# Substitutions in a minibinder against a bacterial nucleotidyl transferase domain

The target is a bacterial polymerase nucleotidyl transferase domain-containing protein.

Target sequence: MDIEQFLHEKRDDIRAVAAKHGAYNIRIFGSVVRGEAGPDSDIDFLVDAGPTTSSWFPAGLILDLEKILGRRVEIVTEKALNPYIREHVLAEVKPL

Starting binder: NILDELSPENRANFEELKRKWKTVKRNNPEYYRKIKGKPSKETLLKVLKKGKLGKDPDELFKEVGEEEGLSEKTVEDAYVQAIEEAQ

This is the structural model for those sequences.
Amino acid sequence: MDIEQFLHEKRDDIRAVAAKHGAYNIRIFGSVVRGEAGPDSDIDFLVDAGPTTSSWFPAGLILDLEKILGRRVEIVTEKALNPYIREHVLAEVKPL
Amino acid sequence: NILDELSPENRANFEELKRKWKTVKRNNPEYYRKIKGKPSKETLLKVLKKGKLGKDPDELFKEVGEEEGLSEKTVEDAYVQAIEEAQ
């Protein structure tokens, strides 16, 4: 099973965990969507954060997603996107 | 060095928090600011020696604060100070 199919099958679990942490609009980007992910590649998620996230958001979300997915996870909000790569990331994102 | 006084588990928790702190700063740019008061070495040791691997940092800060009679903010500031000094 490829990584994109795996993420799609887990989408309800991923969305539920994200909602627990105040995140929504969960999208993937990076090496996974470009078909370049290796066995040790992180899974990159782009999310929107609601008004009630915790002080160390998204650290708890990363922890929970890594447990579900068995792989390292990076979480980025649109505010955290480096302005020089923002357009490229937004052009490639895929919803779960 | 304060980090040398940590157990292997406390040190592993510190390294996990250090890794996550970079992501927290990146995703919360308005949160990046210096700690206003520096926690004492005693406070840093109290906090860092209570670290548990695999815990949500916000839960960890609450639990350590309850155990040590410190606010969650004081616990968080201790970790952030130690992480920033180690970088």
């Amino acid at each position: 099973m490829d990584i994109e199919q795996f993420l799609h099958e887990k989408r309800d679990d991923i969305r539920a965990v994200a909602a627990k942490h105040g995140a929504y609009n969960i999208r993937i980007f990076g090496s996974v969507v470009r078909g370049e992910a290796g066995p040790d590649s992180d899974i990159d998620f782009l999310v929107d954060a609601g008004p009630t996230t915790s002080s160390w958001f998204p650290a708890g979300l990363i922890l929970d997603l890594e447990k579900i997915l068995g792989r390292r996870v990076e979480i980025v909000t649109e505010k955290a996107l480096n302005p020089y790569i923002r357009e490229h990331v937004l052009a490639e994102v895929k919803p779960l | 060095n304060i980090l040398d006084e940590l157990s292997p588990e406390n040190r592993a928790n510190f390294e996990e928090l250090k890794r996550k702190w970079k992501t927290v700063k990146r995703n919360n740019p308005e949160y990046y600011r210096k700690i206003k008061g520096k926690p004492s070495k005693e406070t840093l040791l109290k906090v860092l020696k209570k670290g548990k691997l695999g815990k949500d940092p916000d839960e960890l800060f609450k639990e350590v604060g309850e155990e040590e009679g410190l606010s969650e903010k004081t616990v968080e500031d201790a970790y952030v100070q130690a992480i920033e000094e180690a970088q």

All structures and binding effects here are model predictions, so experiments might show something different.

## D56F and E76F

Should the binder substitutions D56F and E76F go into affinity maturation? No; they are predicted to undermine binding severely, so the starting design stays. Binder loop residue D56 rests against target G60, while E76, in helix 5, hydrogen-bonds to target S55 and W56. Phenylalanine's side chain cannot make those bonds, but this candidate has no reliable bound structure, leaving the cause uncertain.

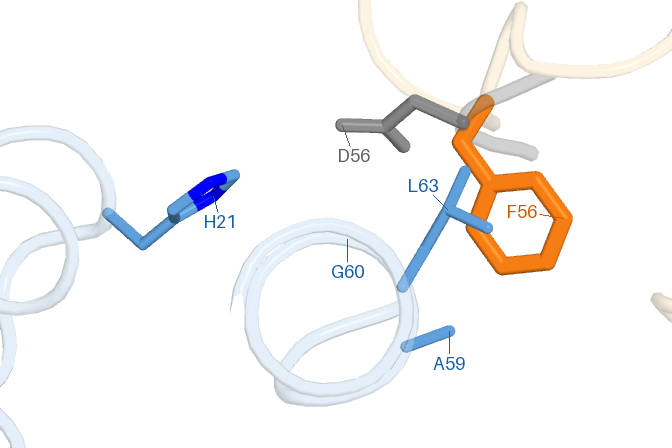
D56F near target H21, A59, G60 and L63, with the old side chain gray, the new one orange and target residues blue. Dashes in these pictures mark polar contacts in a single prediction; some don't hold up in repeat predictions, and the text doesn't count them.

## R26V and E76F

Does the candidate with R26V and E76F lose predicted affinity? Yes, and it is set aside. In binder helix 1, valine gives up R26's salt bridge to target E74 and only grazes target A80. Binder F76 lies against target S55 and W56 without hydrogen-bonding to them. Either loss of polar contact could be responsible.

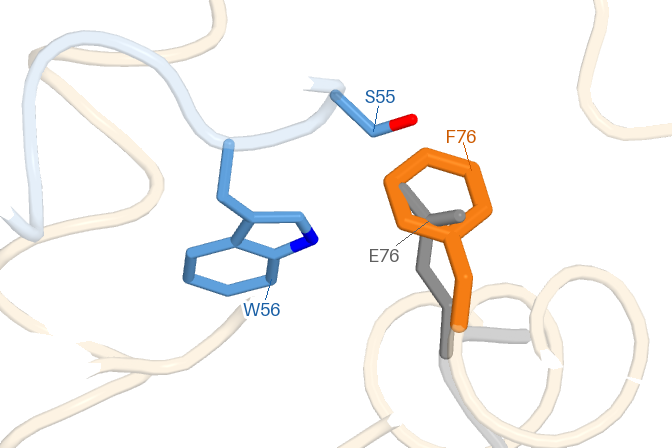
E76F beside target S55 and W56.

## Y31K

True or false: Y31K would outperform the starting design in modelled binding? True, and it becomes the best design so far. Tyrosine in binder helix 2 merely brushes target S55, whereas flexible lysine hydrogen-bonds to its backbone and side chain. Binder E16 also gains a salt bridge to target R72. These polar links plausibly explain the gain.

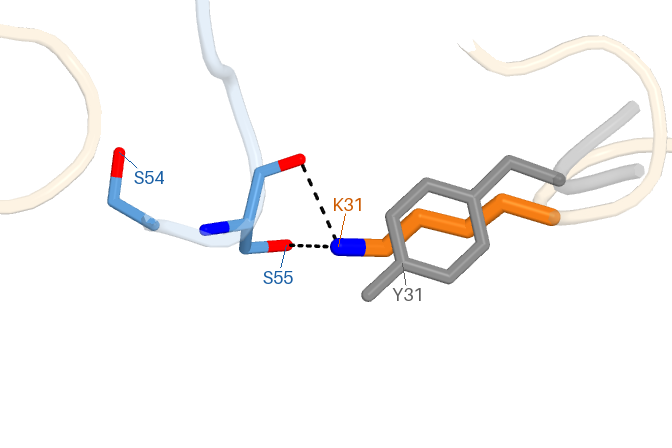
Y31K beside target S54 and S55.

## K31Y, D58E and F61W

What effect do K31Y, D58E and F61W have? Computed affinity decreases, so none is kept. Restoring tyrosine removes the bonds from binder K31 to target S55. In binder helix 4, D58 hydrogen-bonds to target S54 and the backbone of S55 and W56; glutamate, perhaps too long, loses these bonds. Binder W61 meets target W56 as phenylalanine did.

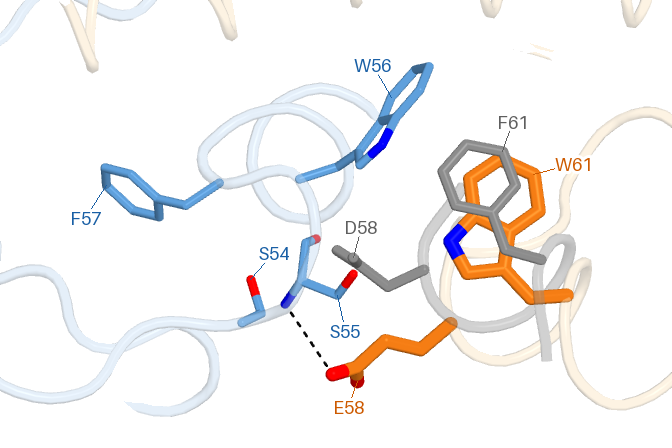
D58E and F61W near target S54, S55, W56 and F57.

## K34L

What is K34L likely to do to binding? It is expected to diminish it, so lysine stays. Neither residue at this position in binder helix 2 holds a lasting contact with the target. The salt bridge from binder E16 to target R72 disappears, but local contacts do not explain the result.

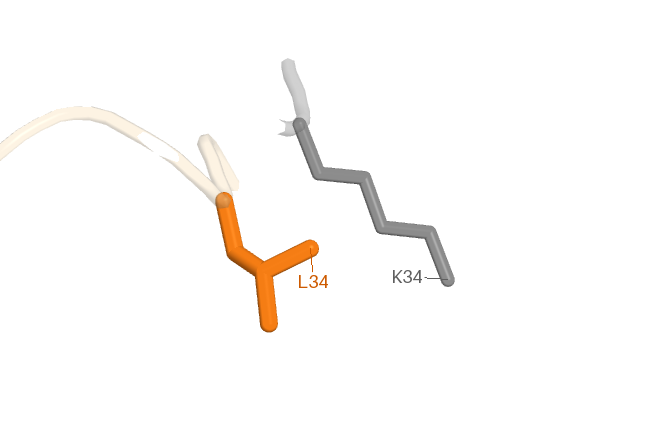
K34L, with no target residue close enough to draw.

## N28D

How does N28D change binding? It erodes predicted binding and is dropped. Binder loop residue N28 hydrogen-bonds to the backbone of target F57, while aspartate makes no stable contact. Asparagine's amide can donate a hydrogen bond and aspartate's carboxylate cannot, which probably matters here. Binder E16 again loses its bridge to target R72.

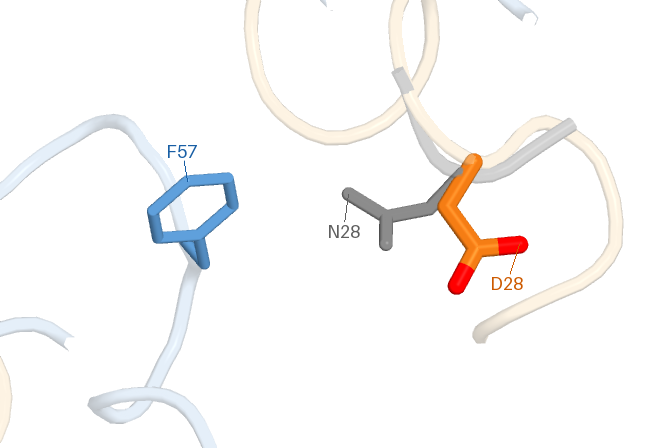
N28D beside target F57.

## E76D

Should E76D go into affinity maturation? It is optional; modelled binding seems unaffected, and E76 stays. The shorter aspartate still hydrogen-bonds to target S55 and W56. Binder positions 58 and 76 lose packing against W56, and binder K31 and D58 lose bonds to S55, but a new contact from binder V80 to W56 may compensate.

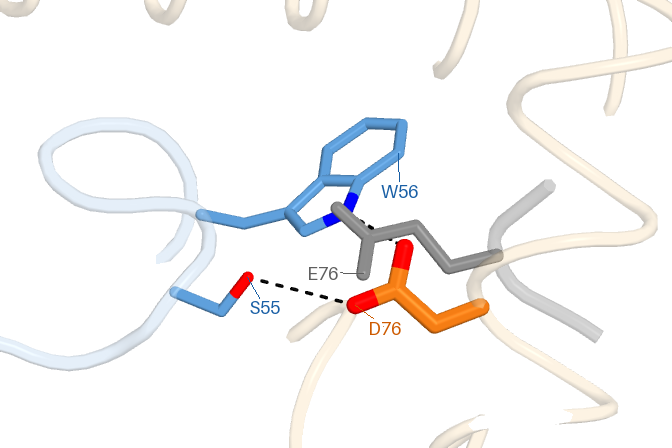
E76D beside target S55 and W56.

## Y32E

Does the Y32E candidate lose predicted affinity? No, affinity is roughly preserved in the model, and the best design so far is unchanged. Neither tyrosine nor glutamate at this spot in binder helix 2 steadily engages the target, which may explain the tolerance.

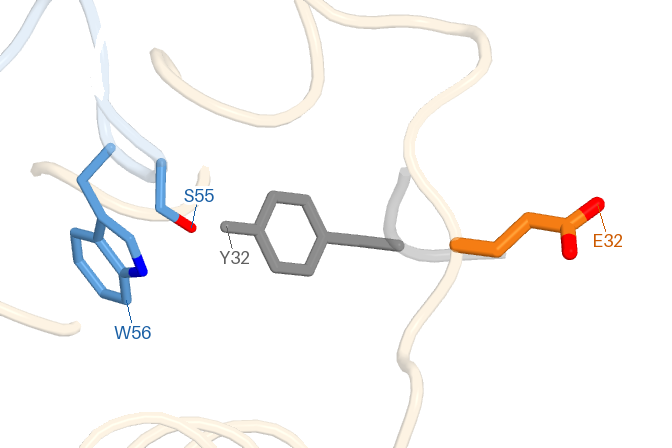
Y32E with target S55 and W56.

## K20L, Y32A and E76Q

True or false: K20L, Y32A and E76Q together would outperform the best design so far? True, by a wide predicted margin, and all are carried forward.

In binder helix 1, L20 keeps lysine's contacts with target A59 and L63 and adds I62, a nonpolar patch that should suit leucine. Binder Q76 retains the hydrogen bonds to target S55 and W56 without a charge, while binder A32 makes no lasting contact. Binder E16 trades its bridge to target R72 for contact with L63, and binder R19 pairs with target E66 and leans against R72. The gain cannot be assigned to any single substitution.

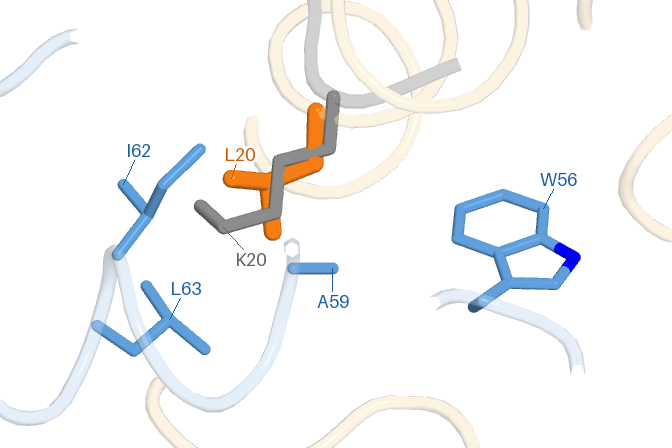
K20L among target W56, A59, I62 and L63.

## L17R

What effect does L17R have? Predicted affinity decreases, so leucine stays. L17, in binder helix 1, sits against target W56, whereas arginine only skims W56 and L63. A charged side chain is probably a poorer cover for this hydrophobic surface.

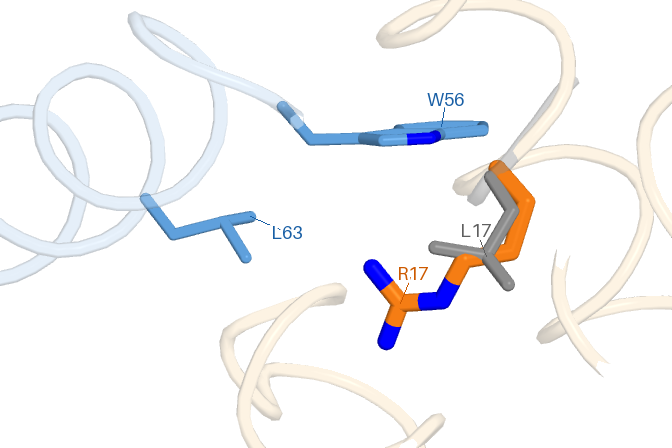
L17R near target W56 and L63.

## E16M and P57M

What are E16M and P57M likely to do to binding? They are expected to diminish it, and neither is kept. Binder M16 still touches target L63, and M57, in helix 4, still touches target W56 and A59. However, binder L17, G54 and D56 lose their contacts with target W56, K67 and G60, respectively. Removing a rigid proline might unsettle the adjoining loop, though its effect is not isolated.

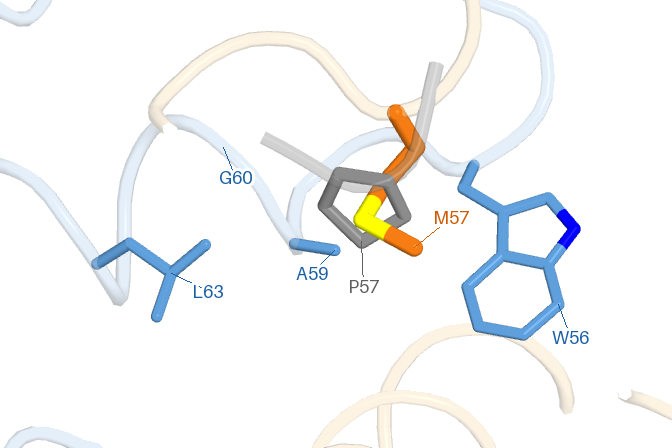
P57M among target W56, A59, G60 and L63.

## D58N and Q76F

Briefly, how do D58N and Q76F change binding? They erode computed binding and are discarded. Binder N58 keeps much of aspartate's hydrogen bonding to the target's S54–W56 loop, but lacks its charge. Binder F76 touches target W56 yet loses the bonds to S55 and W56. That loss fits the earlier F76 candidates, although phenylalanine is never tested alone.

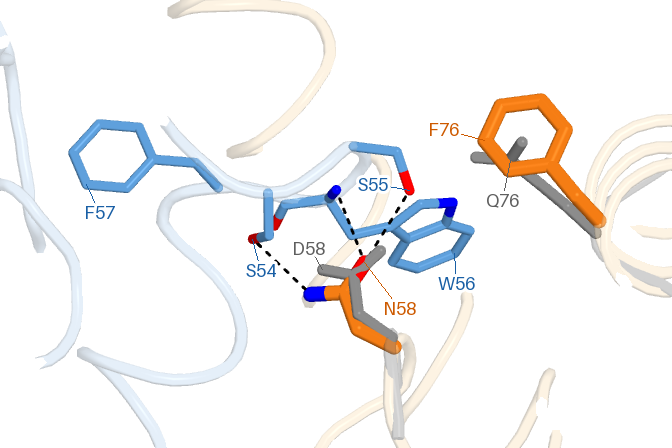
D58N and Q76F near target S54, S55, W56 and F57.

## N10E and E16K

Should N10E and E16K go into affinity maturation? No; they seem to undermine modelled binding. In binder helix 1, position 10 has no steady target partner before or after, while K16 keeps contact with target L63 and gains a salt bridge to E66. Yet binder L17 slips off target W56, and the backbone of binder G54 loses its bond to target K67. These losses may outweigh the new bridge.

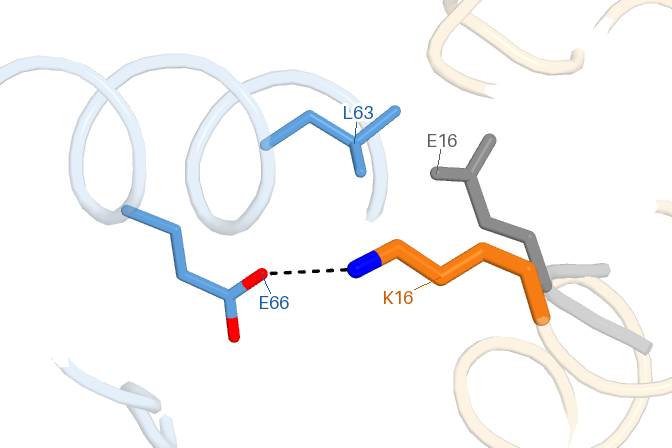
E16K beside target L63 and E66.

## R26Y and K55L

Does the candidate with R26Y and K55L lose predicted affinity? No, it is predicted to gain, and both are carried forward. Binder Y26 gives up the salt bridge to target E74, but lies against V76 and A80 and hydrogen-bonds to the backbone of A80 and N82. Its ring and hydroxyl seem to replace the bridge in a way the earlier valine could not. Binder N27 also settles against target T77. Binder loop position 55 only grazes target L63 either way, though K55L may still contribute.

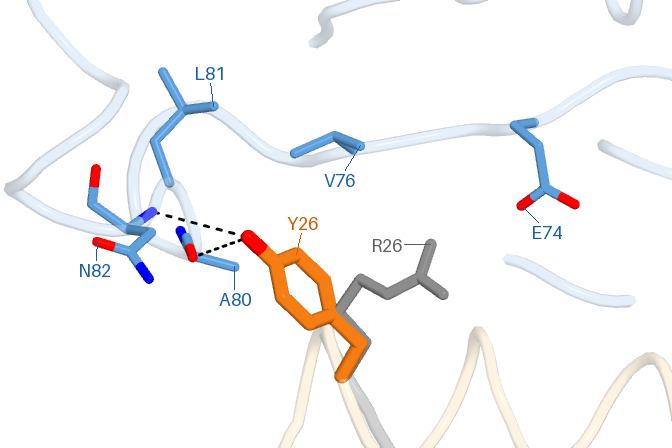
R26Y among target E74, V76, A80, L81 and N82.

## L20V and P57K

True or false: L20V with P57K would outperform the best design so far? False; the pair is predicted to underperform badly and is rejected. No dependable bound structure emerges, so explanations are tentative. Valine may be too short for the target patch of A59, I62 and L63, while lysine brings charge to where binder P57 meets target W56 and A59.

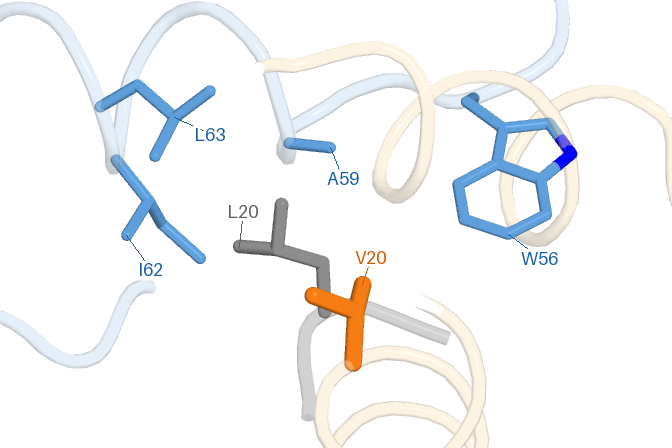
L20V laid onto the earlier design's pose, near target W56, A59, I62 and L63.

## N27Y

What effect does N27Y have? Computed affinity decreases, so asparagine stays. N27, in binder helix 1, touches target P58 and hydrogen-bonds to T77 and the backbone of I75 and T77. Of these, tyrosine keeps only the I75 bond. It reaches target A80 and apparently crowds its neighbours: binder Y26 loses its packing against target V76 and A80, and binder T23 its bond to target E74.

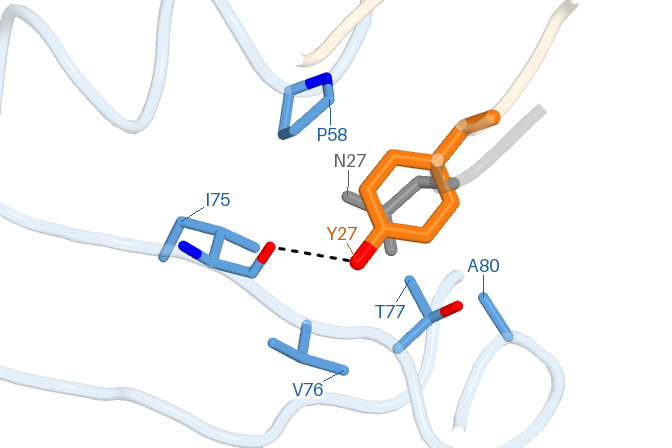
N27Y among target P58, I75, V76, T77 and A80.

## K20L, R26Y, Y31K, Y32A, K55L and E76Q together

The best design overall carries these substitutions and is predicted to bind far better than the start, with a confidently modelled interface.

Final binder: NILDELSPENRANFEELKRLWKTVKYNNPEKARKIKGKPSKETLLKVLKKGKLGLDPDELFKEVGEEEGLSEKTVQDAYVQAIEEAQ

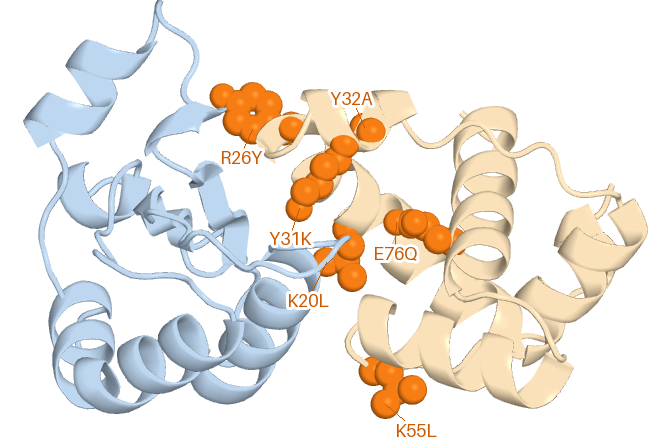
The final complex, with the target pale blue, the binder pale orange and substituted side chains as orange spheres.

The predictions favor a binder that surrounds target W56 with nonpolar side chains, here L17, W21, V24, P57, F61 and V80, and covers target A59, I62 and L63 with leucine at binder position 20. They also favor closely fitted hydrogen bonding: binder D58 and Q76 to the target's S54–W56 loop, and binder N27 and N28 to target backbone. Tyrosine at binder position 26 appears to supply both packing and hydrogen bonds. Lysine at 31 helps when introduced, although its bonds do not persist in the final model.

The predictions argue against arginine at binder position 17, leucine at 34, a bulky ring at 27 and aspartate at 28. Less certainly, because the evidence comes from combined substitutions, they discourage replacing binder E16, P57 or D58, placing valine at 20 or 26, and giving up the hydrogen bonds at 76 for phenylalanine.